The target is D-aminoacyl-tRNA deacylase from Acaryochloris marina.

Target sequence: MRIILQRVNESRVEVAGQIIGRIEKGLNLLVGITPSDTDQEVAWMARKCLELRIFPDQSGKLSQSVQDIEGGLLVISQFTLYGDCRKGRRPSFDKAAPGAMAEQIYEQFVTKLRASGLQVETGQFGAMMNVYIENDGPVTLILEREAESER

Starting nanobody, numbered sequentially along the chain: QVQLQESGGGLVQPGGSLRLSCAASGGTFSTKGMSWVRQAPGEGREWVSSIRFDSGKTFYADSVKGRFTIARDNVKNTLYLLMDSLKSDDTAVYYCAKVELDDDDELIEHWGQGTQVTVSS

Structure prediction before any mutation:
């Protein structure tokens, strides 16, 4: 599972010229799913998104999570995070989960985030989307968690 | 260990009203918010509403905005879902849910047993 996590002053997603999800201060999450992702990877990612301390306190120290500031979460499906660009001019997406599997795991991830009680907004899975991201900082983190056969 | 139990479901006519309750018991709660989720027969789970306990901020799915109200009684430690103007599409099992971190900082979901809501003429 891969996430591009961005701290935002605001973010929104539009489909066919209509805003279908919008947050103010919080996190924009671009989410990629791979076939090996289990509830363990989903839970680990949900915990990281909720608890990472990347918001400043009054002194400017990054000591607060999105939960501490009661921020919003905009959660956007992004299978192209599994794009392999190492060979040729055309990216390969062989490591991305198939559409139906990816949607199921994505919905599990969104469900875990919503159980926090925070504002959670989503795009439309599989749709062509325009995502507008006002990155605050900027602050961008790459989160990766892959299932392992033995741990 | 935290346990959640929903109640207040039943059979109601279209346009009717119900109040669902979610009681929490067991252990000390370190929770900042909760949600309601529903599941119709043969369907996946659908998020309904969420609330933050510290700010009191509430959020609703578009399908229920203006008809449903989420609330908490801090004294009784009870979560409510007030459902007005019920439609046949609201027929589902309704669950309350929360997340918490265990002692190892693992994210744990808590779900109740569910309460059936049936809207039919």
């Amino acid at each position: 599972m891969r996430i591009i996590l961005q701290r935002v002053n605001e973010s929104r997603v539009e489909v066919a010229g209509q805003i279908i999800g919008r947050i103010e201060k919080g996190l924009n999450l671009l989410v990629g799913i791979t076939p090996s992702d289990t509830d363990q990877e989903v839970a680990w990612m949900a915990r990281k998104c909720l608890e990472l301390r990347i918001f400043p306190d009054q002194s400017g120290k990054l000591s607060q999570s999105v939960q501490d500031i009661e921020g919003g979460l905009l959660v956007i499906s992004q299978f192209t995070l599994y794009g392999d660009c190492r060979k040729g001019r055309r990216p390969s997406f062989d490591k991305a989960a198939p559409g139906a599997m990816a949607e199921q795991i994505y919905e599990q991830f969104v469900t875990k985030l919503r159980a926090s009680g925070l504002q959670v907004e989503t795009g439309q899975f599989g749709a062509m989307m325009n995502v507008y991201i006002e990155n605050d900082g900027p602050v961008t983190l790459i989160l990766e968690r892959e299932a392992e056969s033995e741990r | 260990q935290v346990q959640l139990q929903e109640s207040g479901g039943g059979l109601v006519q279209p346009g009717g009203s119900l109040r669902l309750s979610c009681a929490a018991s067991g252990g000390t709660f370190s929770t900042k918010g909760m949600s309601w989720v529903r599941q119709a027969p043969g369907e996946g789970r659908e998020w309904v509403s969420s609330i933050r306990f510290d700010s009191g901020k509430t959020f609703y799915a578009d399908s229920v905005k203006g008809r449903f109200t989420i609330a908490r009684d801090n004294v009784k430690n009870t979560l409510y879902l007030l459902m007005d103007s019920l439609k046949s599409d609201d027929t589902a099992v309704y669950y309350c849910a929360k997340v918490e971190l265990d002692d190892d900082d693992e994210l744990i979901e808590h779900w109740g047993q569910g309460t059936q809501v049936t809207v039919s003429s």

Every structure and effect described here comes from computational prediction, not from measurement.

## Mutant 1: D105E

The predicted effect of D105E is neutral for binding. In the binder's CDR3 loop, Asp105 hydrogen-bonds through its backbone to target Arg47. Glutamate keeps both this bond and the negative charge, although it lies near the like charge of target Glu51. The starting design remains the current lead.

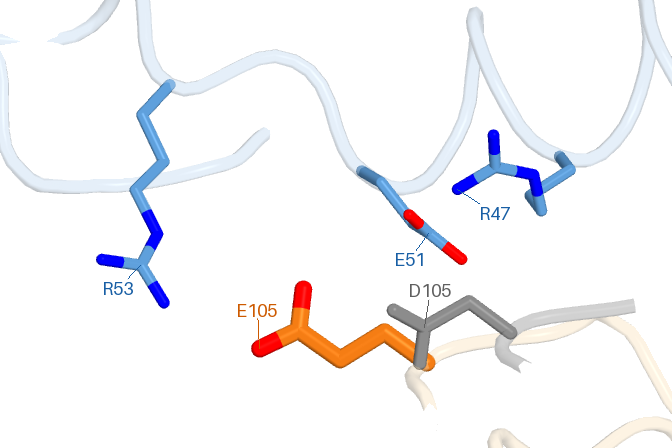
D105E with target Arg47, Glu51 and Arg53, showing the old side chain in gray, the new one in orange and target residues in blue. The close-ups each come from a single predicted structure, whose polar contacts are dashed; the discussion ignores those that don't recur across predictions.

## Mutant 2: K32L and D54S

The K32L/D54S mutant is predicted to associate far less readily than the current lead. Lys32 in CDR1 grazes target Gln67, Asp68 and Ser116, while Asp54 in CDR2 sits close to another acid, target Glu70. Serine should ease that repulsion, but leucine brings a hydrophobic group to a polar patch. The mutant cannot be placed reliably on the target, and the two effects cannot be separated.

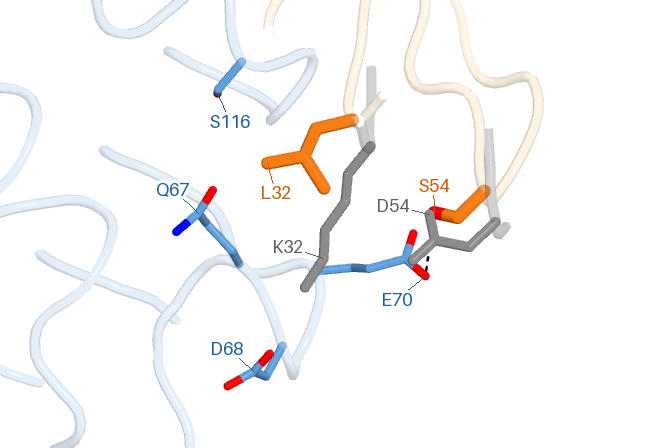
K32L and D54S with target Gln67, Asp68, Glu70 and Ser116.

## Mutant 3: D105G

D105G is a probable impairment to modelled binding, and leaves the binder's position uncertain. Glycine could in principle keep the backbone bond to target Arg47. Since glutamate is tolerated here, the loss may reflect a missing negative charge or a more flexible loop.

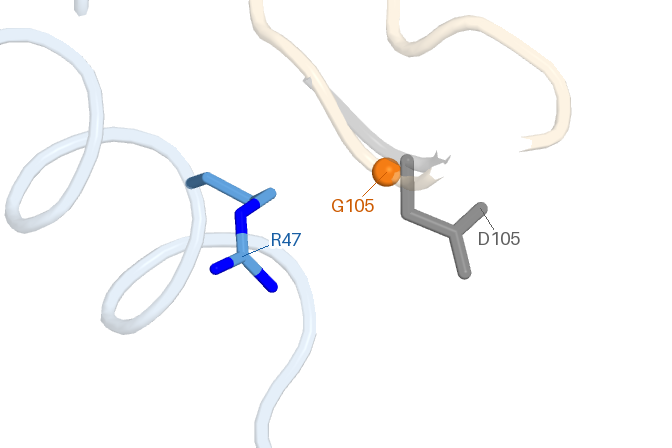
D105G with target Arg47.

## Mutant 4: K32L and E106K

Following K32L and E106K, the binder is expected to bind far less tightly. Leucine again replaces the lysine near target Asp68, and CDR3 Glu106, which only brushes target Arg47, has its charge reversed. No dependable complex emerges. Both mutants carrying K32L fare badly, which casts suspicion on the leucine.

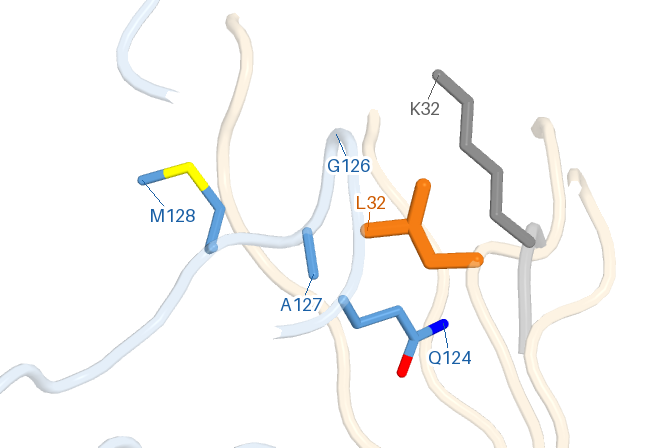
K32L, with the old binder laid onto the new pose, beside target Gln124, Gly126, Ala127 and Met128.

## Mutant 5: E106K

With E106K alone, predicted binding is improved, and this mutant becomes the current lead. Lys106 forms a backbone hydrogen bond to target Arg47, and neighboring binder Asp105 gains a salt bridge to the same arginine. Lysine would not attract arginine, so the benefit may come from a rearranged loop. The result also identifies K32L as the damaging mutation in the previous pair.

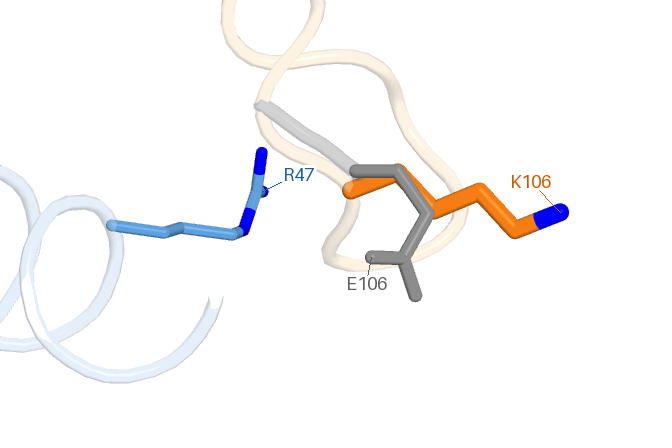
E106K with target Arg47.

## Mutant 6: D102W

The computed effect of D102W is strongly unfavorable for binding. In the current lead, the backbone of CDR3 Asp102 hydrogen-bonds to target Arg47. A bulky indole may distort this acidic stretch of loop, but there is no trustworthy mutant structure to confirm it.

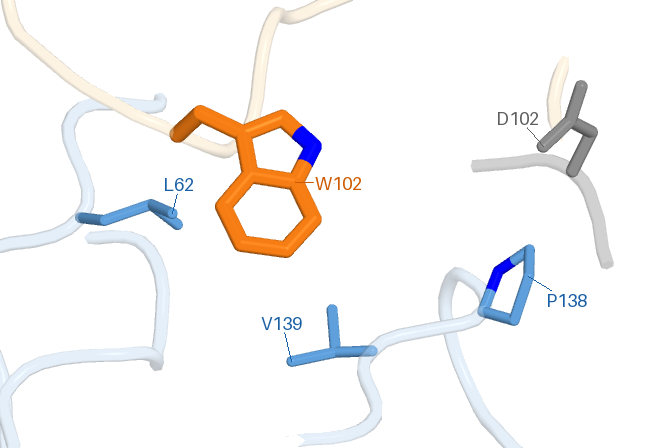
D102W, with the old binder laid onto the new pose, beside target Leu62, Pro138 and Val139.

## Mutant 7: S55M

The S55M mutant is predicted to associate much less readily than the current lead, and finds no settled position on the target. Ser55 in CDR2 hydrogen-bonds to target Glu70. Methionine has no side-chain donor, and its nonpolar bulk probably suits a carboxylate poorly.

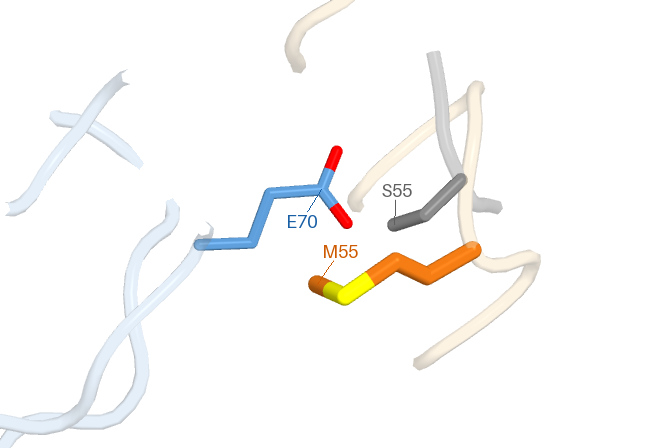
S55M with target Glu70.

## Mutant 8: S50H, V99T and L101K

Together, S50H, V99T and L101K are a probable severe impairment to modelled binding. Binder Ser50 hydrogen-bonds to the backbone of target Arg114 and rests against Gly117. In CDR3, Val99 covers target Ala115 and Ser116, and Leu101 lies against target Arg47 and Glu51.

Histidine may crowd a tight site, threonine adds polarity to a packing contact, and lysine could repel the arginine. Without a reliable complex or single mutants, none can be blamed individually.

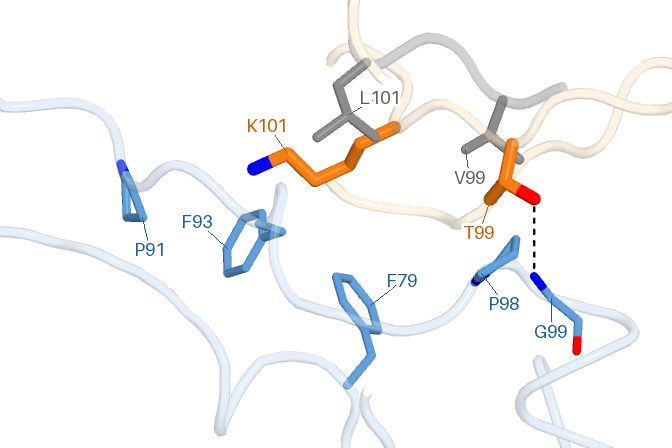
L101K and V99T, with the old binder laid onto the new pose, beside target Phe79, Pro91, Phe93, Pro98 and Gly99.

## Mutant 9: S35E

Following S35E, the binder is expected to hold the target far less tightly. Ser35 in CDR1 lightly touches target Arg114 and Ala115, near the end of a helix. The new contacts are uncertain, but glutamate plausibly forces a larger, charged group toward backbone carbonyls that cannot compensate for it.

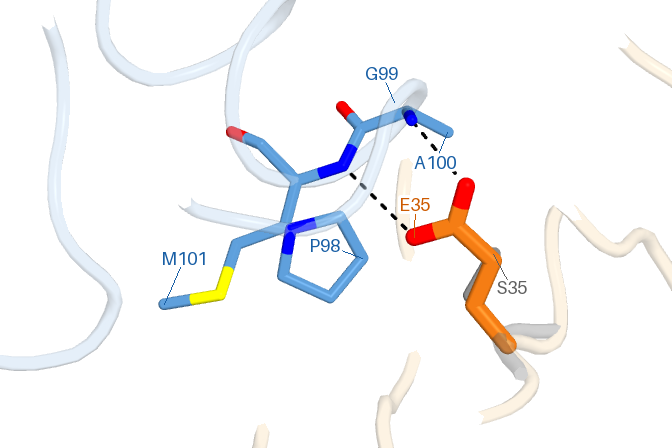
S35E, with the old binder laid onto the new pose, beside target Pro98, Gly99, Ala100 and Met101.

## Mutant 10: V99Q, D105G and K106D

With V99Q, D105G and K106D, predicted binding is greatly weakened relative to the current lead, and no clear binding mode remains. Glutamine replaces the compact valine against target Ala115 and Ser116. Glycine removes the salt bridge to target Arg47, and aspartate reverses the charge of a residue whose backbone bonds to that arginine. D105G is harmful alone in the starting design, so it probably contributes here.

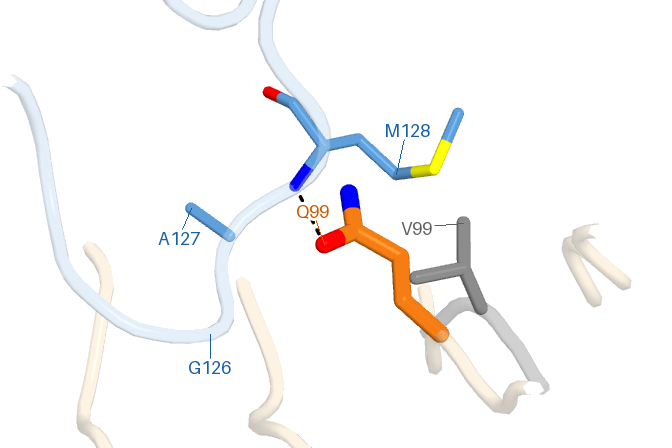
V99Q, with the old binder laid onto the new pose, beside target Gly126, Ala127 and Met128.

## Mutant 11: S55R, F59H and D102Q

The combined effect of S55R, F59H and D102Q is computed to be unfavorable for binding. Arg55 exchanges serine's hydrogen bond to target Glu70 for a salt bridge. In CDR2, His59 retains phenylalanine's packing against target Leu118 and Gln119 and adds a hydrogen bond to the Gly117 backbone. Gln102 keeps the backbone bond to target Arg47.

These local contacts do not explain the decline. Losses elsewhere may matter, including the bond from binder Arg52 to the backbone of target Gln67. The E106K mutant remains the current lead.

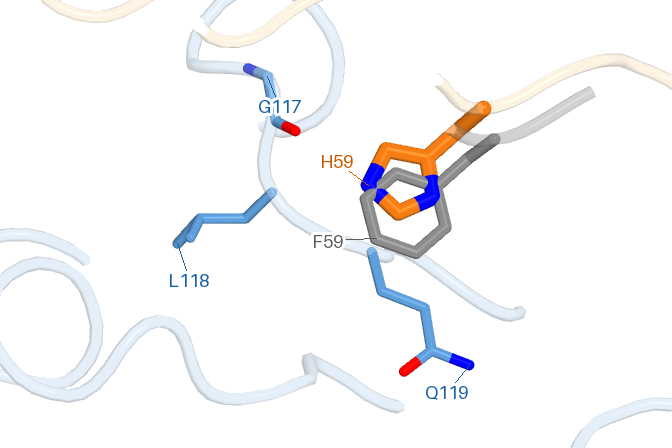
F59H with target Gly117, Leu118 and Gln119.

## Mutant 12: F29S and D54S

The F29S/D54S mutant is predicted to associate slightly more readily, and both mutations enter the current lead. Position 29 in CDR1 makes no lasting target contact with either side chain. Ser54 replaces a like-charge encounter with a hydrogen bond to target Glu70, which also gains a salt bridge from binder Arg52 but loses its bond to binder Ser55. Relief of repulsion is a reasonable explanation, although F29S may contribute indirectly.

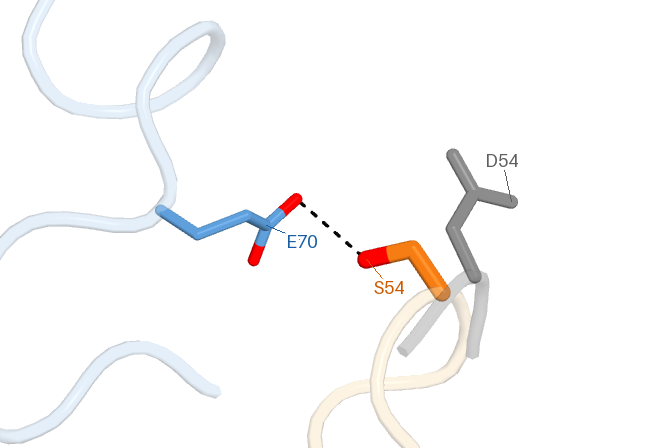
D54S with target Glu70.

## Mutant 13: K32Y, S54K and K106E

K32Y, S54K and K106E together are a probable large improvement in modelled binding, and all three are carried forward. Where Lys32 made only glancing contact, Tyr32 lies against target Gln67 and Asp68 and hydrogen-bonds to the latter. Lys54 gives up serine's hydrogen bond and just reaches target Asp68 and Glu70. The restored Glu106 has no persistent target partner.

The binder also shifts, allowing its Ser35 and framework Trp47 to bond to the backbones of target Ala115 and Arg114, respectively. A positive charge at binder position 54 may complement the acidic patch at a distance, but no single mutation can be credited.

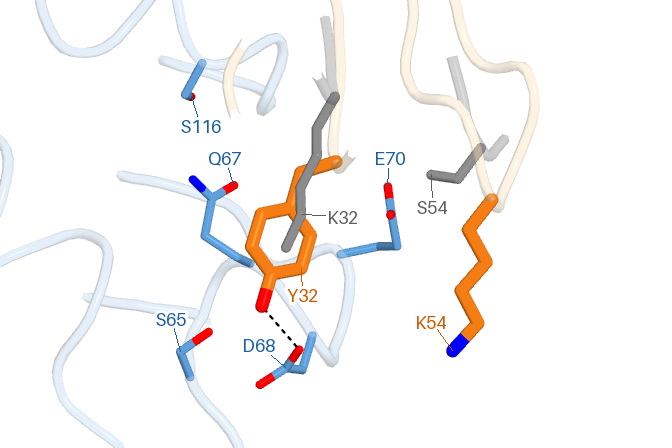
K32Y and S54K with target Ser65, Gln67, Asp68, Glu70 and Ser116.

## Mutant 14: Y32K

Following Y32K, the binder is expected to bind slightly more tightly, and it becomes the current lead. Lys32 still lies against target Gln67 and replaces tyrosine's hydrogen bond to Asp68 with a salt bridge, which may account for the gain. The binder shifts again, losing the new bonds from Ser35 and Trp47 while its Gly33 regains a backbone-to-backbone bond with target Ser116. Tyrosine is therefore not needed to retain the preceding improvement.

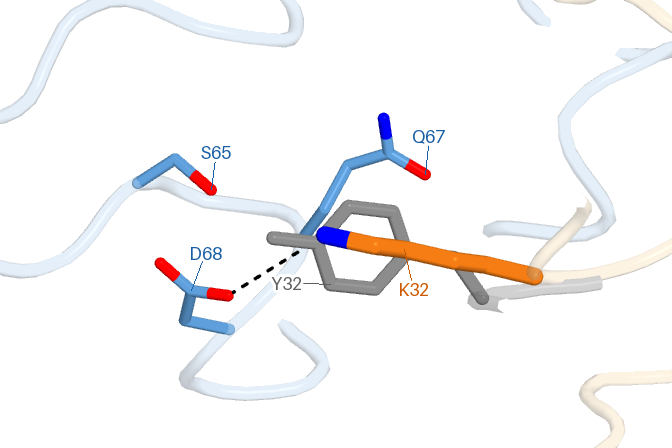
Y32K with target Ser65, Gln67 and Asp68.

## What the target wants from a binder

The best design overall is mutant 14: QVQLQESGGGLVQPGGSLRLSCAASGGTSSTKGMSWVRQAPGEGREWVSSIRFKSGKTFYADSVKGRFTIARDNVKNTLYLLMDSLKSDDTAVYYCAKVELDDDDELIEHWGQGTQVTVSS

Its predicted binding is far better than that of the starting nanobody, and its interface is modelled with confidence. Because positions 32 and 106 revert, the only net mutations are F29S and D54K.

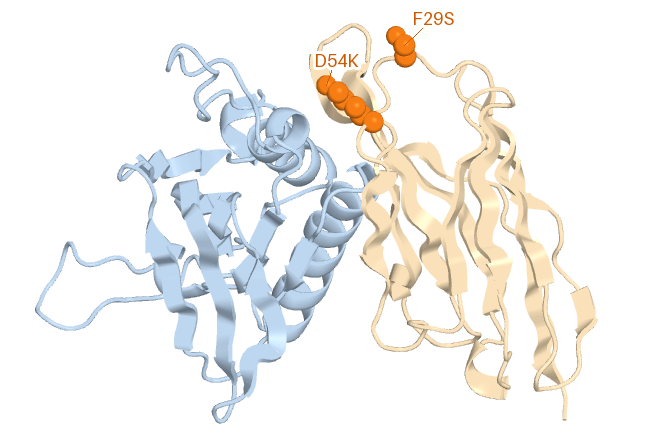
The whole final complex, with the target in pale blue, the binder in pale orange and the F29S and D54K side chains as orange spheres.

The predictions favor polar and positively charged side chains opposite target Gln67, Asp68 and Glu70. On the binder, this means lysine or, slightly behind it, tyrosine at 32, together with Arg52 and a small hydrogen-bonding Ser55. Lysine appears preferable to aspartate at 54, although that change is never tested alone.

Binder Trp47, Phe59, Val99 and Trp111 supply aromatic and aliphatic packing along target Thr111 to Gln119, with small residues at binder positions 33, 35 and 50 and a salt bridge from Glu109 to target Lys112. Around target Arg47, the favored arrangement is packing from binder Leu101 and Leu107 plus an acidic side chain at 105.

The predictions disfavor leucine at 32, glutamate at 35, methionine at 55, tryptophan at 102 and glycine at 105. Overall, they favor matching the charge of the target's acidic patch while preserving the close packing beside it.